Engineer: The target is an RNA polymerase sigma factor 70 region 4 type 2 domain-containing protein from Mycobacteriaceae.

Target sequence, possibly one domain of the protein: MRSNKVVDVLTGLESINKDIAGLRLDGLSRTELYALIEHLDRVQNQLAALDQRLFGRLLSDPGSSPQQVARRLRISPGEAQRRLGRAAS

Starting minibinder sequence: EEEEEARLPELSEEVKRLIVEAAEYAAGDDPRFVRLVRRAMRGGTRRLKPLIKLVVMLSLAVKLLIAAEEGDEESFERSYRYLKALMNN

A model of the two together, with the target as the first chain:
């Protein structure tokens, strides 16, 4: 239901990321480049905030550990531990 | 041959309108980006339009994920409708 739609969107995000990497940036004015970069920065900040909230939900699960989170998310144990600290703040 | 760029499909007028509507919905608080989207659909190169479409889809996907986390059904469903329509075009 809702989770199926979320998975569909996440799959689409992976495809979008690949497609953008292959596109040329030719034909953008300097002003257009700034507008695009600033917009992408806004999106990145929104994703970072969302990521911290989702990370906090993982910590609500008894038995979660930084080692399990690091392995599952393919990040270093130090990175996992830092994110866990930020989510607890 | 040099006509390979001319073989890039031009987006239909319906799709271009949809991209602008989606941008106004998903990024309405970023007026410089929305202006970029409008100019790209009216007079941008054939290469620029697919790039901008993908960026708008990214913004929609992030909006959808935030709506899902917040439990905002209306924003979730509206973002999903735009995103699916653009994925198919």
């Amino acid at each position: 239901m809702r989770s199926n739609k979320v998975v569909d969107v996440l799959t689409g995000l992976e495809s979008i990321n690949k497609d953008i990497a292959g596109l040329r940036l030719d034909g953008l004015s300097r002003t257009e480049l700034y507008a695009l970069i600033e917009h992408l920065d806004r999106v990145q900040n929104q994703l970072a905030a969302l990521d911290q909230r989702l990370f906090g939900r993982l910590l609500s699960d008894p038995g979660s550990s930084p080692q399990q989170v690091a392995r599952r998310l393919r990040i270093s144990p130090g990175e996992a531990q830092r994110r866990l600290g930020r989510a607890a703040s | 041959e040099e006509e390979e760029e001319a073989r890039l499909p031009e987006l239909s007028e319906e799709v271009k309108r949809l991209i602008v509507e989606a941008a106004e919905y998903a990024a309405g608080d970023d007026p410089r980006f929305v202006r970029l989207v409008r100019r790209a659909m009216r007079g941008g190169t054939r290469r620029l339009k697919p790039l901008i479409k993908l960026v708008v889809m990214l913004s929609l996907a992030v909006k959808l994920l935030i709506a899902a986390e917040e439990g905002d059904e209306e924003s979730f469903e509206r973002s999903y409708r735009y995103l699916k329509a653009l994925m198919n075009n």

Analyst: The structures and binding effects here are all computed, so they are presumably sensible estimates but not measurements.

Engineer: The first candidate is F76V. The binder's Phe76 rests against the target's Arg2, Lys5 and Val6. What does valine do there?

Analyst: Predicted affinity is about the same, so Phe76 stays. Valine only grazes the target's Lys5, and the binder's Tyr80 and Leu83 lose touch with target Val9. The ring appears dispensable in this setting, despite the surface it covers.

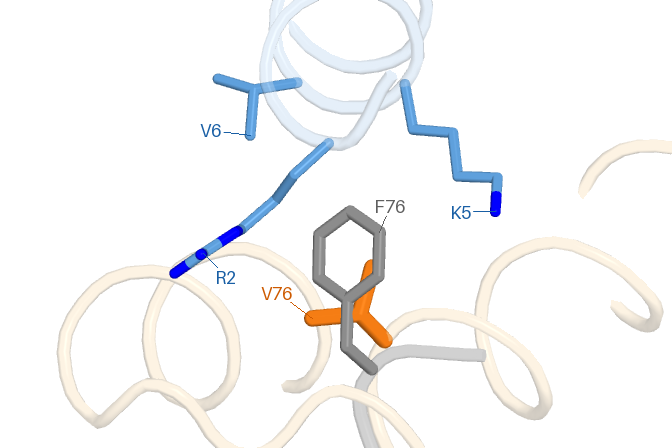
F76V is shown with the old side chain in gray, the new one in orange, and the target's Arg2, Lys5 and Val6 in blue. In every panel, a dashed line is a polar contact in that particular model; the text goes by what most predictions agree on, which may be fewer bonds.

Engineer: What about E69Y? The binder's Glu69 forms salt bridges with the target's Arg53 and Arg57 and touches its Leu50.

Analyst: It comes out level in the prediction and is not kept. Tyrosine lies against the target's Leu50, Arg53, Leu54 and Arg57. Broader packing may make up for the lost charge pairing.

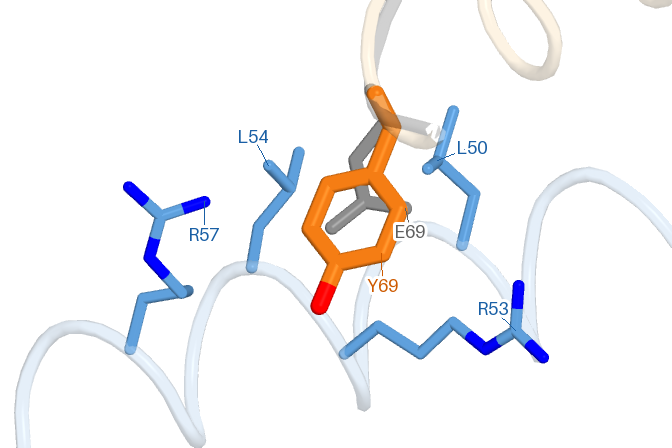
E69Y is shown beside the target's Leu50, Arg53, Leu54 and Arg57.

Engineer: The next candidate combines E1N and L58K. The binder's Glu1 has no stable target contact, while Leu58, in its fourth helix, touches target Val43.

Analyst: Predicted affinity rises, and this becomes the working design. Lys58 keeps the Val43 contact, reaches the target's Leu13 and hydrogen bonds to its Asn17. Lysine plausibly suits the site because its hydrocarbon stem can pack while its tip finds a polar partner. Asn1 makes no lasting contact, but the substitutions come together, so neither can take the credit alone.

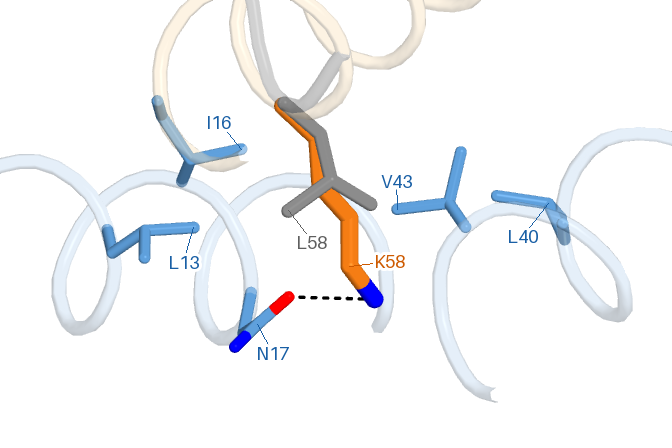
L58K is shown among the target's Leu13, Ile16, Asn17, Leu40 and Val43.

Engineer: How does V55I fare? The binder's Val55 sits against the target's Leu36 and Leu40.

Analyst: It is expected to make little difference, and Val55 remains. Isoleucine meets the same leucines, so its extra carbon seems to add nothing useful.

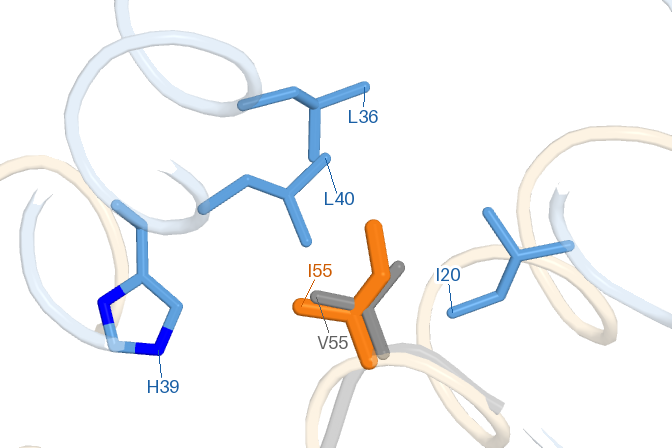
V55I appears with the target's Ile20, Leu36, His39 and Leu40.

Engineer: And L48Y? Leu48, early in the binder's fourth helix, touches Leu28 in a target loop.

Analyst: The prediction is essentially a tie, so Leu48 stays. Tyrosine contacts the target's Gly27 and Leu28 and hydrogen bonds to their backbone. Meanwhile the binder's Arg39 loses its bond to Gly27 and its salt bridge with target Glu32, so gains and losses may cancel.

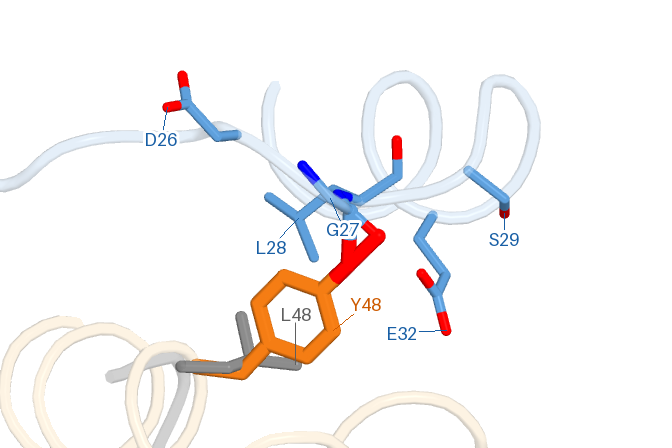
L48Y is drawn near the target's Asp26, Gly27, Leu28, Ser29 and Glu32.

Engineer: S59L replaces a serine in the same binder helix that hydrogen bonds to the target's His39. What follows?

Analyst: Predicted affinity falls sharply, and the serine is retained. Leucine touches the target's Arg42 and Val43, but the binder shifts, and its Asp30 also loses a hydrogen bond to His39. The new packing probably cannot replace the polar bonds around that histidine.

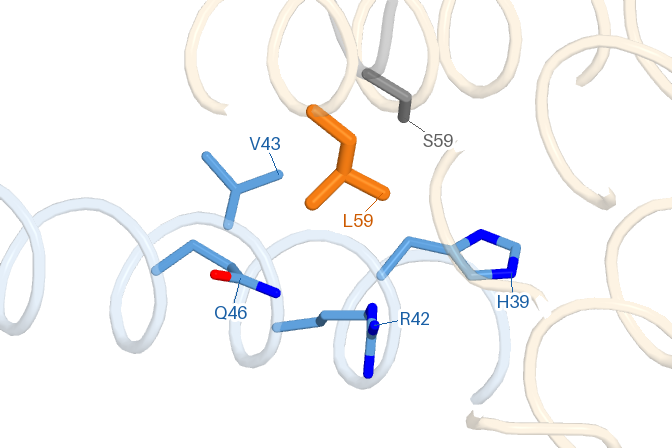
S59L is shown with the target's His39, Arg42, Val43 and Gln46.

Engineer: Farther along that helix, the binder's Leu65 contacts the target's Leu10. What does L65H do?

Analyst: It comes out far behind in the prediction and is set aside. Histidine meets the target's Val6 and Leu50 instead, while the binder's Lys58 loses target Leu13 and its Val62 loses target Val43. A polar ring likely fits poorly in such hydrophobic surroundings.

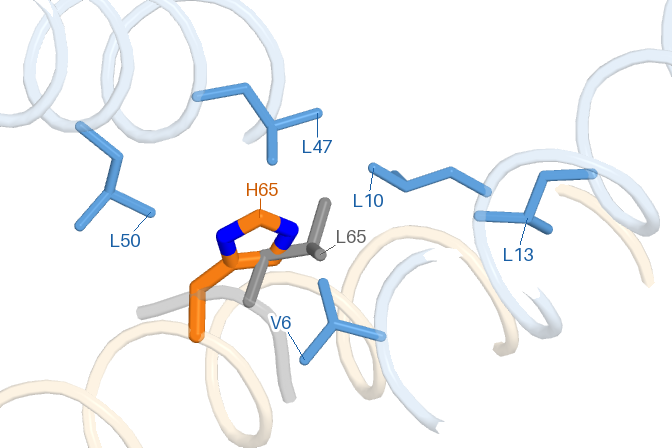
L65H appears among the target's Val6, Leu10, Leu13, Leu47 and Leu50.

Engineer: Now D30Y with Y80Q. Asp30, in a binder loop, bonds to target His39 and pairs with target Arg42. Tyr80, in the binder's fifth helix, touches the target's Lys5 and Val9 and hydrogen bonds to its Asp8.

Analyst: The pair is expected to hurt badly, and neither is kept. The binder cannot be placed reliably, so there are no new contacts to interpret. Removing a salt bridge and an aromatic contact together may be responsible, but their shares are unknown.

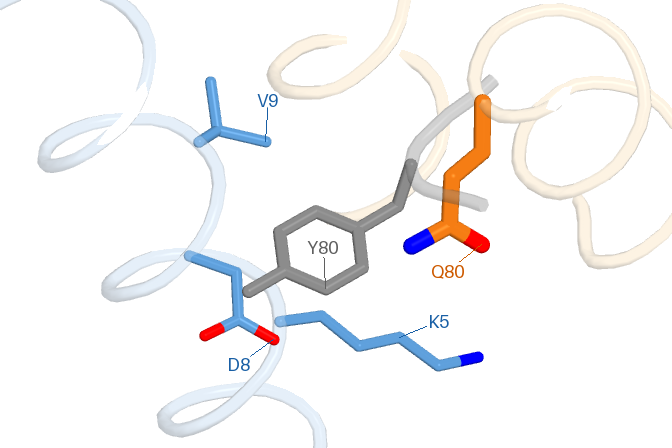
Y80Q is shown beside the target's Lys5, Asp8 and Val9.

Engineer: What about L54T? The binder's Leu54 lies against the target's Ile16, Asp19 and Ile20.

Analyst: Predicted affinity hardly moves, and the working design is unchanged. Threonine still reaches both isoleucines, which may be all the packing needed here.

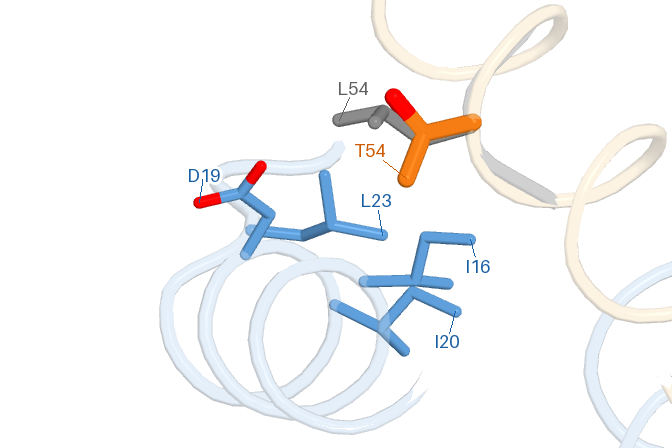
L54T is drawn with the target's Ile16, Asp19, Ile20 and Leu23.

Engineer: Arg32, in the binder's third helix, only brushes the target's Ala35 and Glu38. How does R32T compare?

Analyst: It comes out ahead in the prediction and joins the working design. Threonine itself just skims Ala35. Elsewhere, the binder's Leu51 gains target Leu36, its Leu54 trades target Ile16 for Leu23, and its Arg39 loses polar contacts. These mixed changes do not clearly explain the gain.

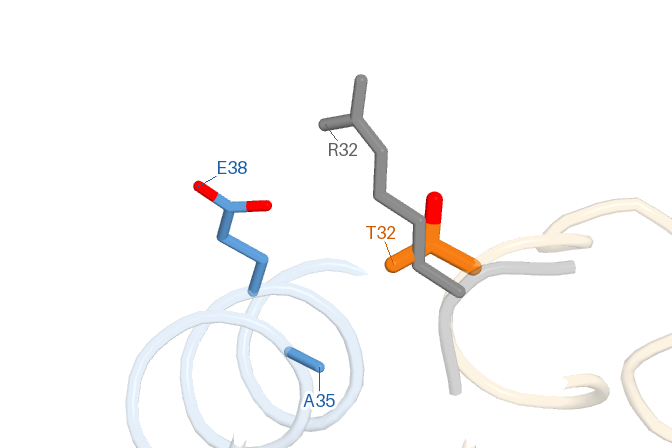
R32T is shown near the target's Ala35 and Glu38.

Engineer: Next is F76D with Y80K. The binder's Phe76 covers the target's Arg2, Lys5 and Val6, and its Tyr80 engages the target's Lys5, Asp8 and Val9.

Analyst: Predicted affinity falls steeply, so both rings stay. No trustworthy arrangement of the complex emerges. Although the target has charged residues here, charged replacements probably sacrifice needed nonpolar packing. Neither substitution can be blamed separately.

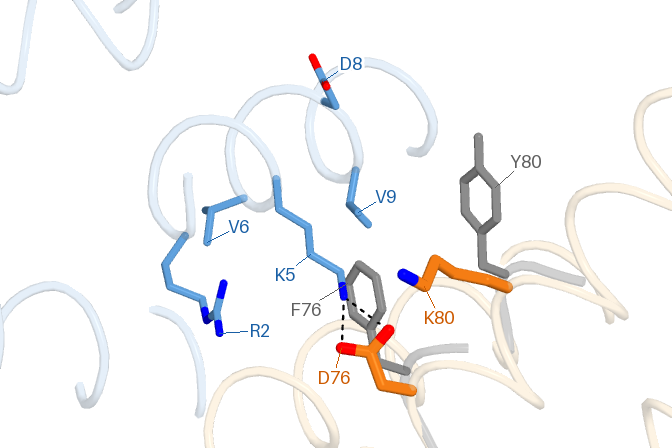
F76D and Y80K appear with the target's Arg2, Lys5, Val6, Asp8 and Val9.

Engineer: And L64A? Leu64, in the binder's fourth helix, touches the target's Val9.

Analyst: This substitution is expected to help, and it is carried forward. Alanine still touches Val9, the binder's Phe76 now reaches it too, and its Tyr80 settles against target Asp8. The smaller side chain may let the fifth helix sit more snugly on the target.

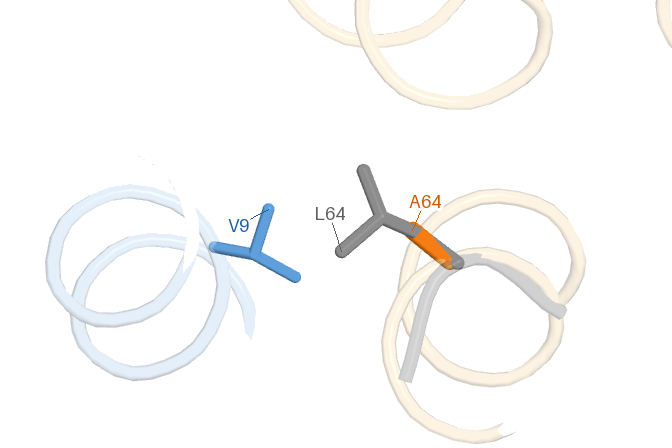
L64A is shown next to the target's Val9.

Engineer: The next candidate pairs E77L with L83M, both in the binder's fifth helix. Glu77 forms a salt bridge with target Lys5, and Leu83 contacts target Val9.

Analyst: There is no appreciable predicted change, and neither is adopted. Leu77 lies against Lys5, and Met83 keeps the Val9 contact. The salt bridge seems replaceable, at least in this combination.

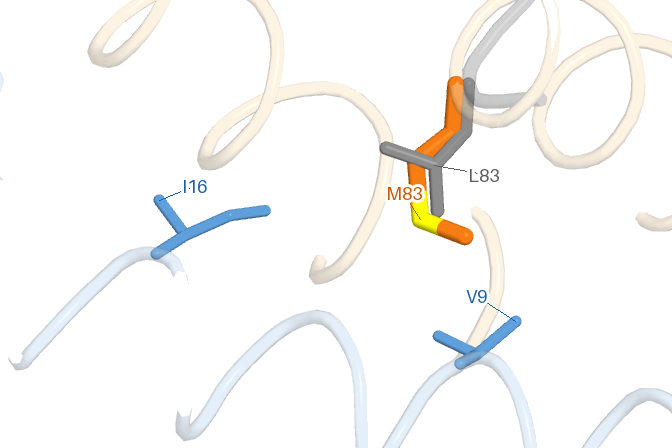
L83M is drawn beside the target's Val9 and Ile16.

Engineer: What about F33Q with L83N? Phe33, in the binder's third helix, rests on target His39, and its Leu83 on target Val9.

Analyst: That candidate lands far behind in the prediction and is dropped. Gln33 hydrogen bonds to His39 and touches target Arg42, but the binder's Asp30 and Ser59 lose their bonds to the histidine. Asn83 leaves Val9 and only grazes target Ile16. The disturbed polar network, the lost hydrophobic contact or both could account for it.

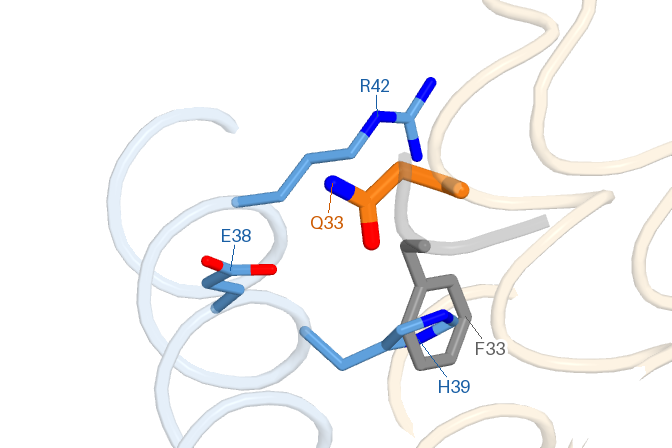
F33Q is shown with the target's Glu38, His39 and Arg42, with the old binder overlaid on the new pose.

Engineer: How does S59Y do? The binder's Ser59 still hydrogen bonds to the target's His39 in the working design.

Analyst: It is expected to hurt, so Ser59 stays. Tyrosine touches target Val43 and, like leucine, lacks the His39 bond. That shared loss is a likely cause. Bulk alone seems insufficient, since the larger tyrosine costs less, although the working design differs between the comparisons.

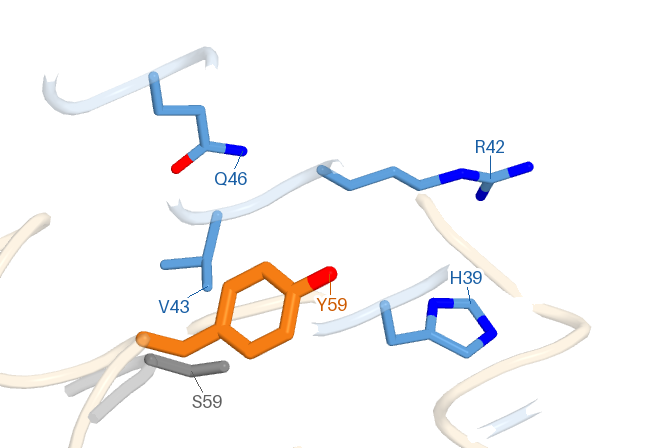
S59Y appears among the target's His39, Arg42, Val43 and Gln46.

Engineer: And L83Y, at the binder leucine that contacts the target's Val9?

Analyst: Predicted affinity holds steady, and Leu83 remains. Tyrosine keeps that contact, while the binder's Ala64 and Phe76 lose theirs with Val9. The ring seems to be accommodated without a net benefit.

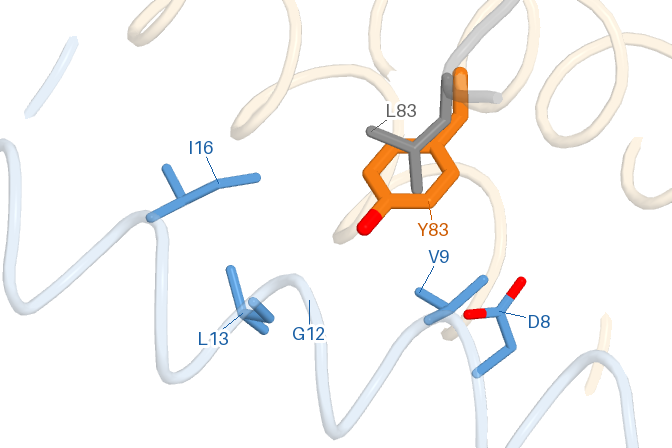
L83Y is shown with the target's Asp8, Val9, Gly12, Leu13 and Ile16.

Engineer: What does L54T do in the current working design, where the binder's Leu54 touches the target's Asp19, Ile20 and Leu23?

Analyst: It again comes out about even in the prediction and is not kept. Threonine retains only Ile20, while the binder's Lys58 picks up target Ile16, as it does in the earlier L54T candidate. That neighbor may compensate for the smaller side chain.

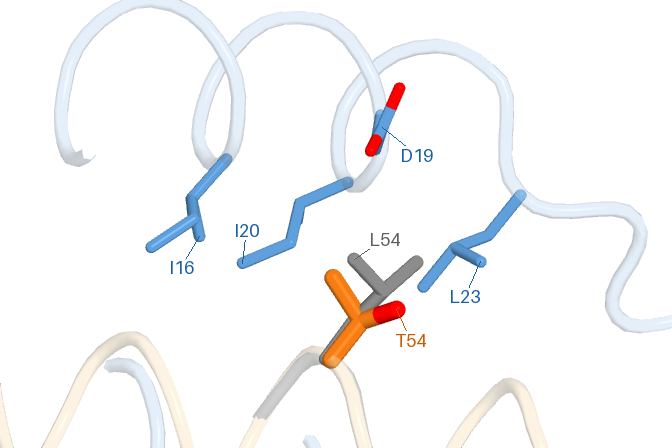
L54T is shown against the target's Ile16, Asp19, Ile20 and Leu23.

Engineer: Which design ranks highest overall?

Analyst: The working design carrying E1N, R32T, L58K and L64A. It comes out far ahead of the start in the prediction, with a confidently modelled interface.

Final sequence: NEEEEARLPELSEEVKRLIVEAAEYAAGDDPTFVRLVRRAMRGGTRRLKPLIKLVVMKSLAVKALIAAEEGDEESFERSYRYLKALMNN

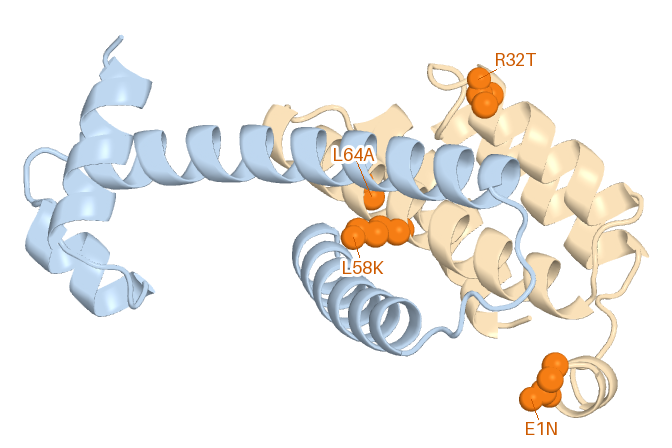
The whole final complex is shown with the target in pale blue, the binder in pale orange and the side chains that differ from the start as orange spheres.

Engineer: What does this target want from a binder?

Analyst: The predictions favor a mostly hydrophobic fourth helix lying along the target's helices. The binder's Leu51, Val55, Ala61, Val62 and Leu65 cover a surface that includes the target's Leu10, Leu13, Leu36, Leu40, Val43 and Leu47. Leucine is strongly preferred to histidine at binder position 65, and alanine is preferred to leucine at 64. Lysine at 58 can both pack and reach target Asn17, though its support comes from a paired substitution. Threonine is favored over arginine at binder position 32, for unclear reasons.

Around the target's His39 and Arg42, the predictions favor keeping the binder's small, hydrogen bonding Ser59, acidic Asp30 and aromatic Phe33. Near the target's Lys5, Asp8 and Val9, they favor nonpolar or aromatic side chains at binder positions 76, 80 and 83. The evidence against replacing these residues comes from paired substitutions, except at Ser59.

Binder positions 48, 54, 55 and 69 tolerate the alternatives tried, with no predicted gain. The changes to avoid are those that break the hydrogen bonds to target His39 or put polar side chains in place of the packing around target Val9 and Leu10.